# Reading a nanobody interface on a UPF0033 domain, one replacement at a time

## The target and its site

The target is a UPF0033 domain-containing protein, from a family of small proteins that includes the sulfur carrier TusA. The sequence may be one domain of a longer chain.

Target sequence: MEDYEITETLDVTGQNCPMPVVKTKQAVDELDAGAVLEVLATDPGSVSDLGGWAETTDGVELLDQDADEADGRYTHYVRKTE

The binder is a nanobody. Its site on the target combines helix residues (M19, V21, V22, K25, Q26, D29, S48, D49, G52, W53, T56) with loop residues (C17, P18, T57, D58, G59, E82). That makes a greasy area around P18, V22 and W53, bordered by charges: K25 is positive, while D29, D49, D58 and E82 are negative.

Starting binder sequence: QVQLVESGGGLVQAGGSLRLSCAVSGRADRILFLGWFRQAPGKEREFVATILVADERLLYADSVKGRFTISRDTAKNMVFLQMNSLKIEDTALYYCAVLAFYYDEDSGRNLSDIYWGQGTQVTVSS

Both chains are numbered sequentially from their first residue, so the binder's numbers are not a standard antibody scheme. In the starting model, F33, F37 and F47 covered P18, M19 and V22, L52 and L59 touched C17, and the CDR3 loop reached W53, K25, D58 and E82. All the structures and binding outcomes here came from a structure prediction model, not from experiments.

## The CDR3 tip

Step 1 made two replacements in CDR3, N110K and S112L. The pair was predicted to bind far worse, so the parent sequence stayed as it was. In the parent, N110 held D58 of the target through backbone hydrogen bonds, and S112 bonded to K25, W53 and T57. The model gave no reliable placement for the new pair, so there are no new contacts to compare. One plausible factor is that leucine cannot replace serine's side-chain hydrogen bonds, but the two changes were not separated.

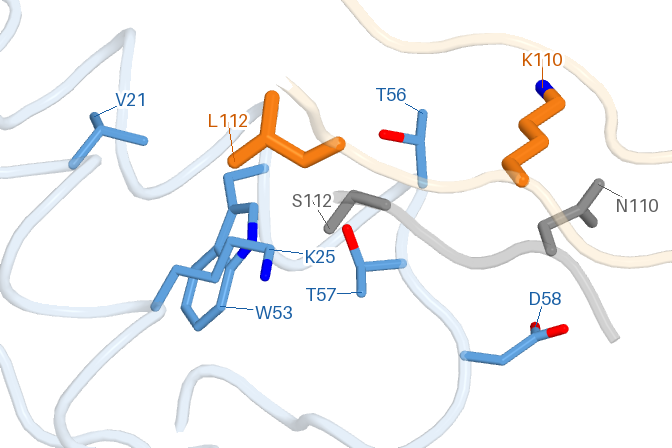
Close-up of N110K and S112L, with the old side chains in gray, the new ones in orange and target residues V21, K25, W53, T56, T57 and D58 in blue. Here and below, any dashes link polar atoms that lie close in one sampled model; the description keeps to bonds found in a majority of the models.

Step 2 combined V53W in CDR2 with N110R and S112D in CDR3. This trio was predicted to bind better and became the parent sequence. R110 kept the backbone bonds to D58 and added a salt bridge to it, while D112 kept serine's hydrogen bonds and added a salt bridge with K25. Opposite charges facing each other probably helped. The binder's W53 (not to be confused with the target's W53) had no steady target contact, so its share is unknown.

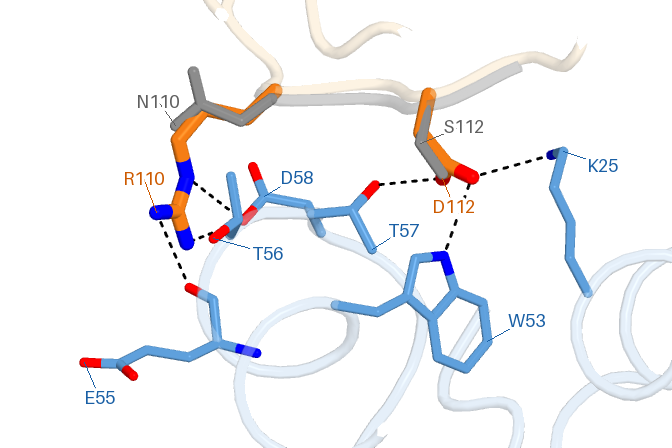
Close-up of N110R and S112D beside target residues K25, W53, E55, T56, T57 and D58.

## CDR2 and the hydrophobic side of CDR3

Step 3 introduced L59F in CDR2 and L99F in CDR3. The predicted effect was positive, and both were carried forward. F59 touched C17, just as L59 had. The visible change was at 99, where leucine had only grazed V21 and phenylalanine now covered V21, V22, K25 and the target's W53. The larger aromatic surface may explain the gain, though the two replacements were never split.

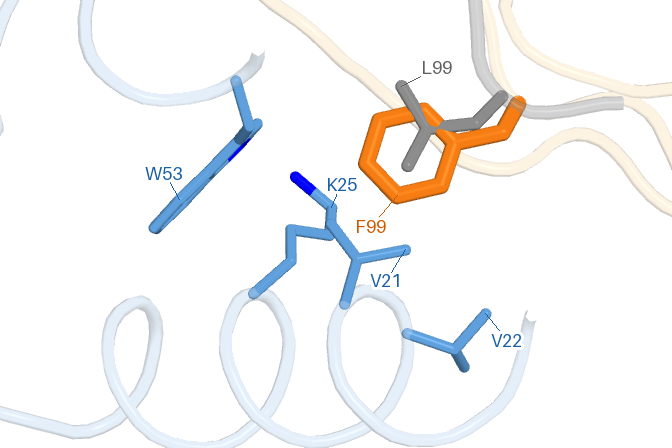
Close-up of L99F beside target residues V21, V22, K25 and W53.

Step 4 tried T50R in CDR2 with F99H and F101R in CDR3. The trio underperformed the parent in silico by a wide margin and was dropped. T50 had sat against P18, F99 on the patch just described, and F101 on W53, T56 and T57. No dependable pose came back. Putting polar or charged groups where two aromatic rings had met a largely greasy surface is a likely problem, but the blame can't be divided among the three.

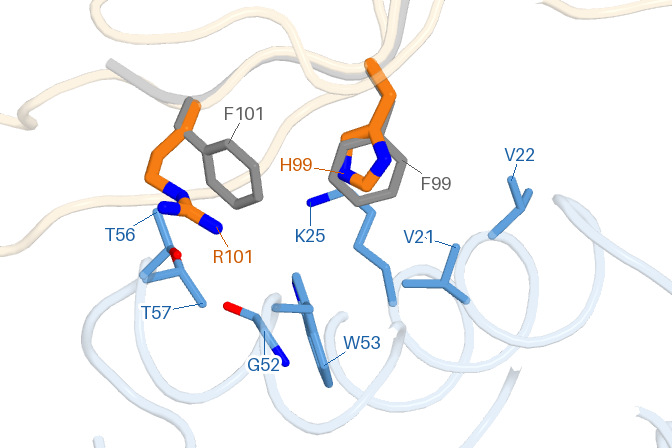
Close-up of F99H and F101R, laid onto the earlier design's pose, with target residues V21, V22, K25, G52, W53, T56 and T57.

Step 5 was a single CDR3 replacement, L111V. It was predicted to bind far worse, and L111 stayed. That is a large drop for the loss of a little bulk, because L111 only skimmed T57. With no trustworthy pose for the variant, the contacts don't explain it.

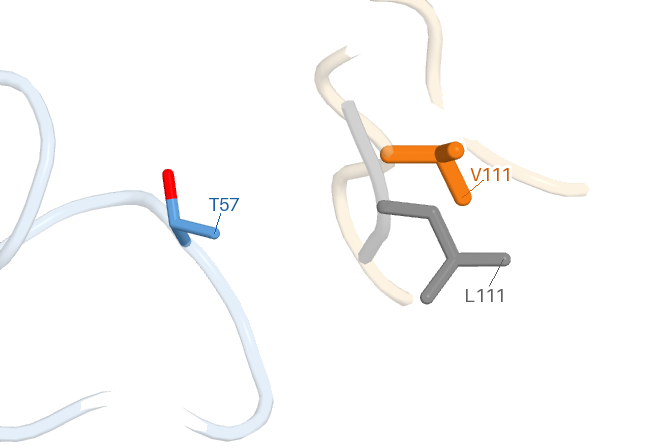
Close-up of L111V beside target residue T57.

Step 6 joined R30Q in CDR1, T50D in CDR2 and R110Y in CDR3. The predicted effect was strongly negative, and the parent sequence was kept. R30 had hydrogen-bonded to T56, T50 had touched P18, and R110 had paired with D58. The new side chains could not be placed with confidence. Tyrosine has no positive charge to offer D58, which may have contributed, but the three changes remain tangled together.

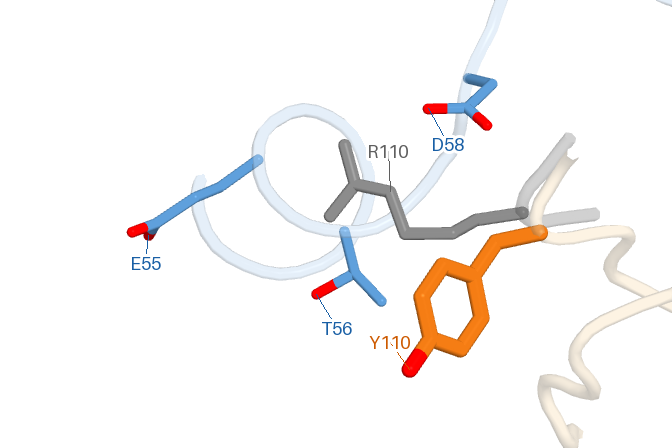
Close-up of R110Y beside target residues E55, T56 and D58.

## Position 59 and the charged tip

Step 7 tested F59Y in CDR2. The prediction was about level with the parent, which was retained. Y59 still touched C17, so the added hydroxyl seemed to matter little. In the model, R110 lost its salt bridge with D58 while R109 moved onto D58, which suggests that this one salt bridge was not decisive.

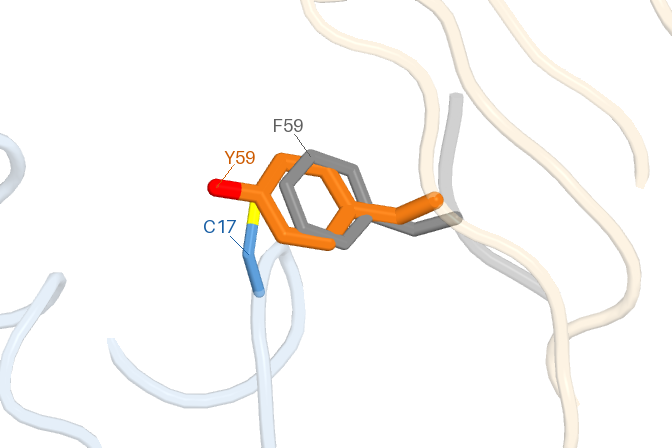
Close-up of F59Y beside target residue C17.

Step 8 changed R110S in CDR3. It was predicted to bind worse, and R110 stayed. S110 kept backbone bonds with D58, and its side chain reached the backbone of T56, but the salt bridge and the packing on D58 were gone. Since step 7 lost that same salt bridge at no predicted cost, the shorter, uncharged side chain is a better suspect than the missing salt bridge alone.

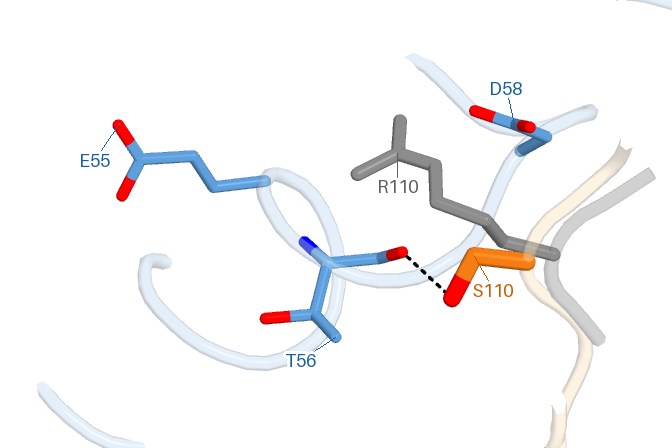
Close-up of R110S beside target residues E55, T56 and D58.

Step 9 made the replacement D112Q in CDR3. It fell far below the parent in silico and was not kept. D112 had combined a salt bridge to K25 with hydrogen bonds to W53 and T57. Glutamine is polar but neutral, so it cannot form that salt bridge, a reasonable explanation even though the variant had no reliable pose.

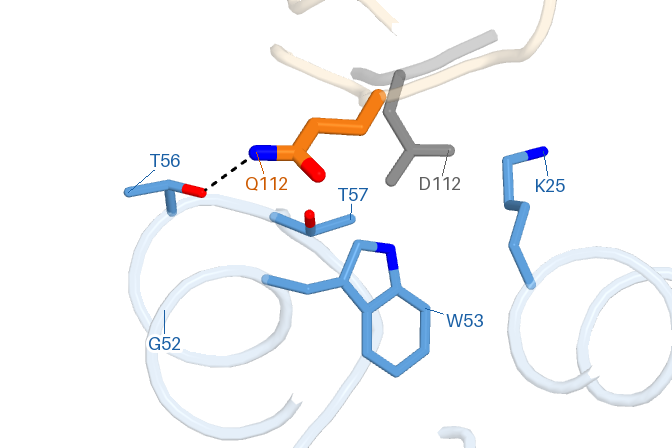
Close-up of D112Q beside target residues K25, G52, W53, T56 and T57.

## CDR1 and the patch around the target's W53

Step 10 placed L32F in CDR1. It outperformed the parent in silico and was carried forward. L32 had touched V21, and F32 kept that contact while also reaching D49. The wider ring probably covered more of the helix surface.

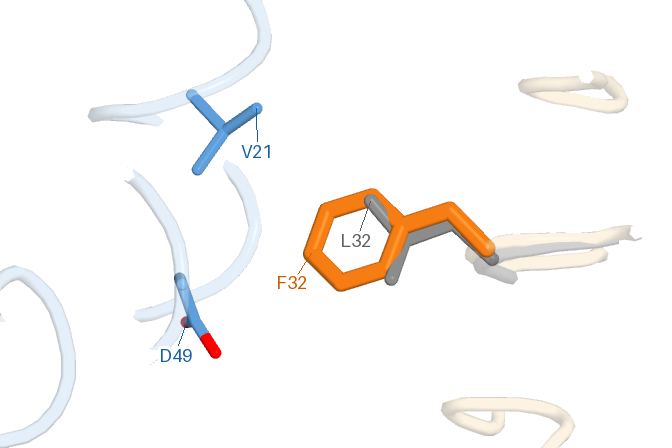
Close-up of L32F beside target residues V21 and D49.

Step 11 was F99L in CDR3, which restored the starting residue there. It was predicted to bind better and became part of the parent sequence. Judged by its own contacts, this is surprising, because L99 kept only W53 and gave up V21, V22 and K25. Around it, however, F32 and D112 both gained contact with W53. The smaller leucine may have made room for them, now that position 32 carried a phenylalanine.

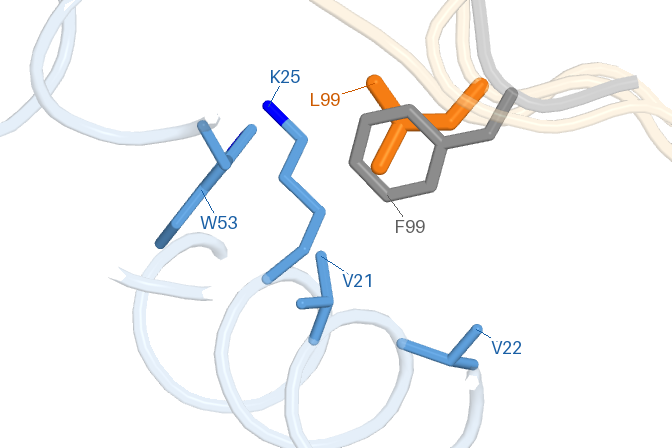
Close-up of F99L beside target residues V21, V22, K25 and W53.

Step 12 returned to L111V, now in the updated parent. The predicted effect was negative again, though less severe than in step 5, and L111 was kept. V111 itself lost only faint contact with D58 and G59. The larger change was nearby, where F32 and L99 both came off W53. The shorter side chain may support the loop less well.

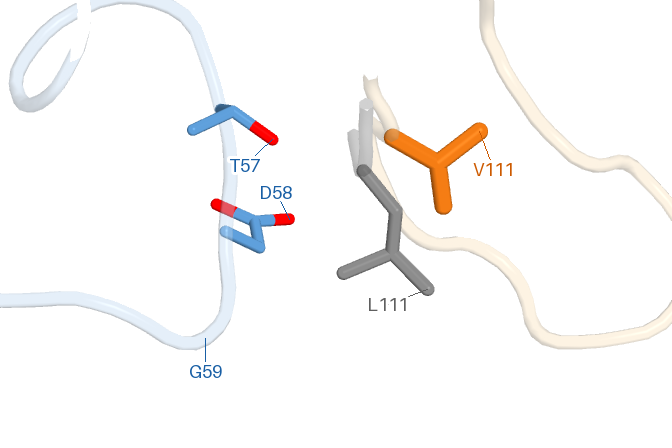
Close-up of L111V beside target residues T57, D58 and G59.

Step 13 put T50W into CDR2. It was predicted to bind far worse, and T50 remained. W50 still touched P18, but its neighbors shifted: L52 lost C17, and F33 traded V22 for C17 and V21. A side chain that large probably crowded a snug spot.

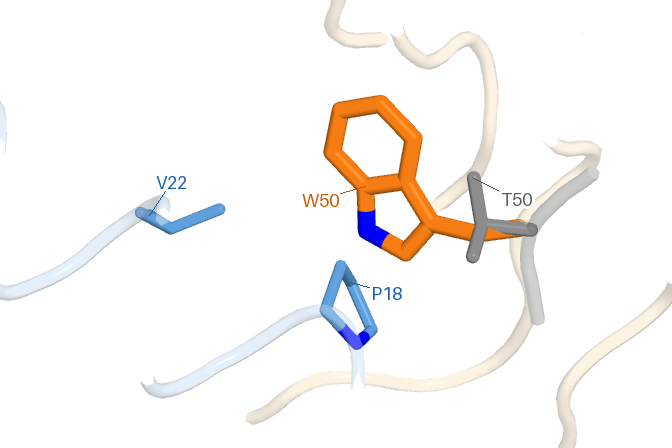
Close-up of T50W beside target residues P18 and V22.

## Where CDR3 meets K25

Step 14 combined F59L in CDR2 with R110N and D112S in CDR3, all three being starting residues. The set was predicted to bind far worse, and the parent sequence stood. L59 still touched C17. N110 lost its contacts with T56, and S112 lost the salt bridge to K25, although neighboring D113 formed one instead. The loss of two charged side chains likely mattered, but the steps don't say which counted most.

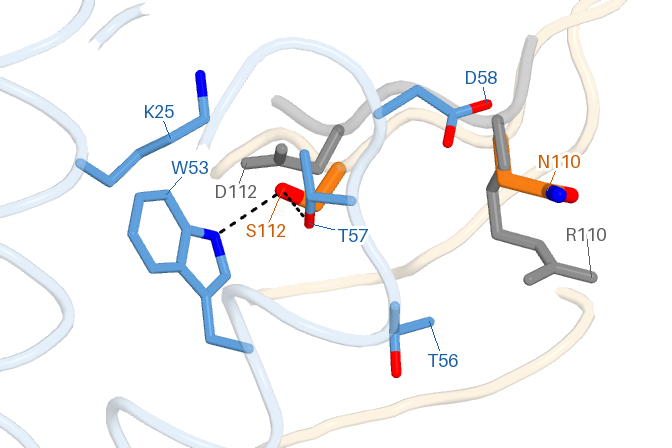
Close-up of R110N and D112S beside target residues K25, W53, T56, T57 and D58.

Step 15 paired D112Y with D113E, both in CDR3. This also underperformed in silico by a wide margin and was set aside. Tyrosine removed the negative charge facing K25, while D113 already sat near D29, a like charge that the longer glutamate would not relieve. With no confident placement and two changes at once, that remains a guess.

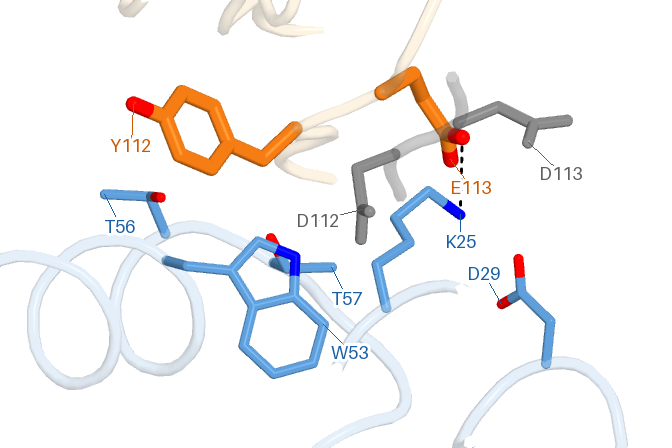
Close-up of D112Y and D113E beside target residues K25, D29, W53, T56 and T57.

Step 16 brought together T50R in CDR2 with L99F and L111Y in CDR3. The predicted effect was strongly negative, and none was kept. The parent's T50 touched P18, L99 met W53, and L111 brushed T57, D58 and G59. The model offered no firm pose. Extra bulk at all three places may have been too much to fit, but no single replacement can be blamed.

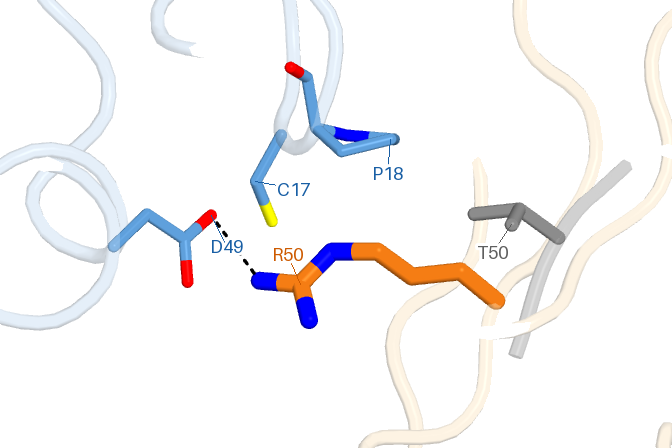
Close-up of T50R beside target residues C17, P18 and D49.

Step 17 made the replacement D112E in CDR3. It was predicted to bind worse, so D112 stayed. E112 kept the salt bridge to K25 but lost the hydrogen bonds to K25, W53 and T57, and it came close to the like-charged D29. The right charge on a longer side chain was apparently not enough.

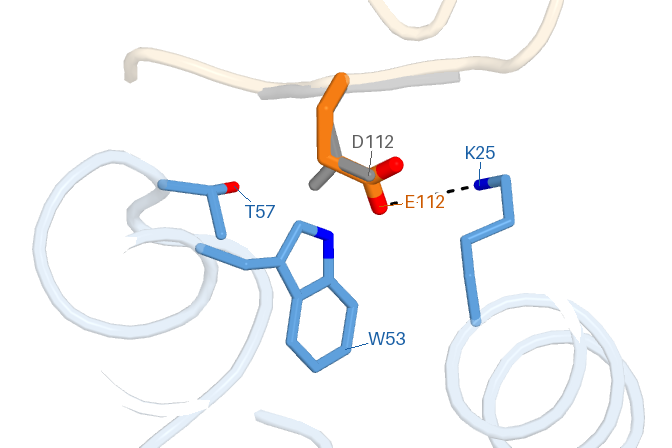
Close-up of D112E beside target residues K25, W53 and T57.

Step 18 retried D112Q in the updated parent. As in step 9, it was predicted to bind far worse, and the parent sequence was unchanged. Losing the negative charge opposite K25 is again the simplest reading, although no reliable pose was available to check it.

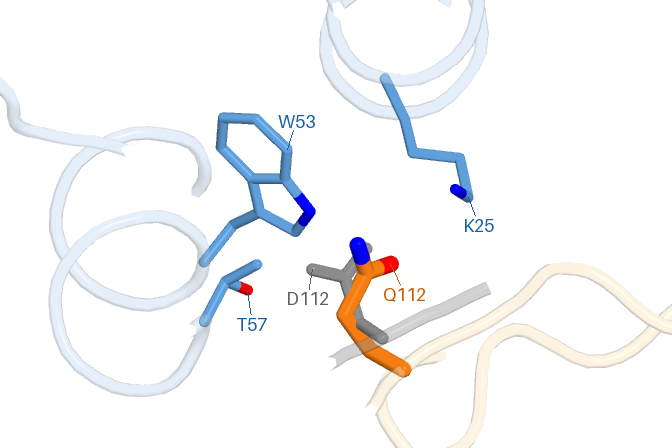
Close-up of D112Q beside target residues K25, W53 and T57.

The best design overall was therefore the parent sequence left by step 11. It differs from the start by L32F, V53W, L59F, N110R and S112D, and is predicted to bind far better than the starting sequence.

Final binder sequence: QVQLVESGGGLVQAGGSLRLSCAVSGRADRIFFLGWFRQAPGKEREFVATILWADERLFYADSVKGRFTISRDTAKNMVFLQMNSLKIEDTALYYCAVLAFYYDEDSGRRLDDIYWGQGTQVTVSS

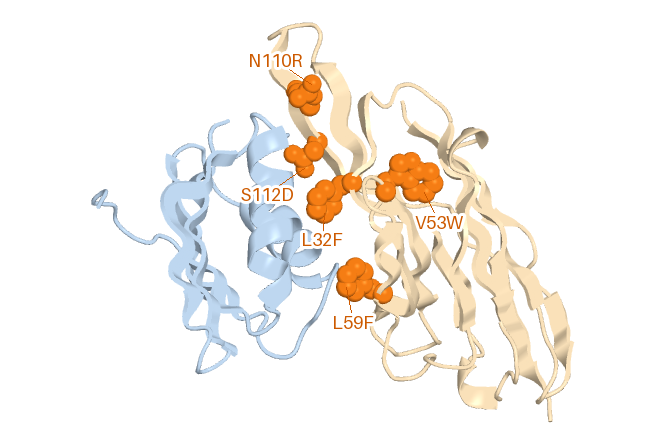
The whole final complex, with the target in pale blue, the binder in pale orange and the side chains that differ from the start as orange spheres.

## What this target wants from a binder

The predictions favor a greasy center with well-placed charges around it. F33, F37 and F47 cover P18, M19 and V22, and F101 lies on W53, T56 and T57. Position 32 favors phenylalanine over leucine. Position 99 favors leucine once F32 is present; phenylalanine did well there earlier, but only alongside L59F. At 59, phenylalanine and tyrosine look equivalent against C17.

The clearest charge preference is aspartate at 112, opposite K25. Glutamine failed there twice on its own in the predictions, and glutamate was also worse, so both charge and length seem to count. Arginine at 110 is favored over serine near T56 and D58, while the other residues tried there came only in combinations.

The predictions advise against tryptophan at 50, where threonine sits against P18, and against trimming L111, despite its faint contacts. Arginine and aspartate at 50 also appeared in poor designs, but never alone. The binder's W53 came in with a successful trio and touches nothing steadily, so its value remains open.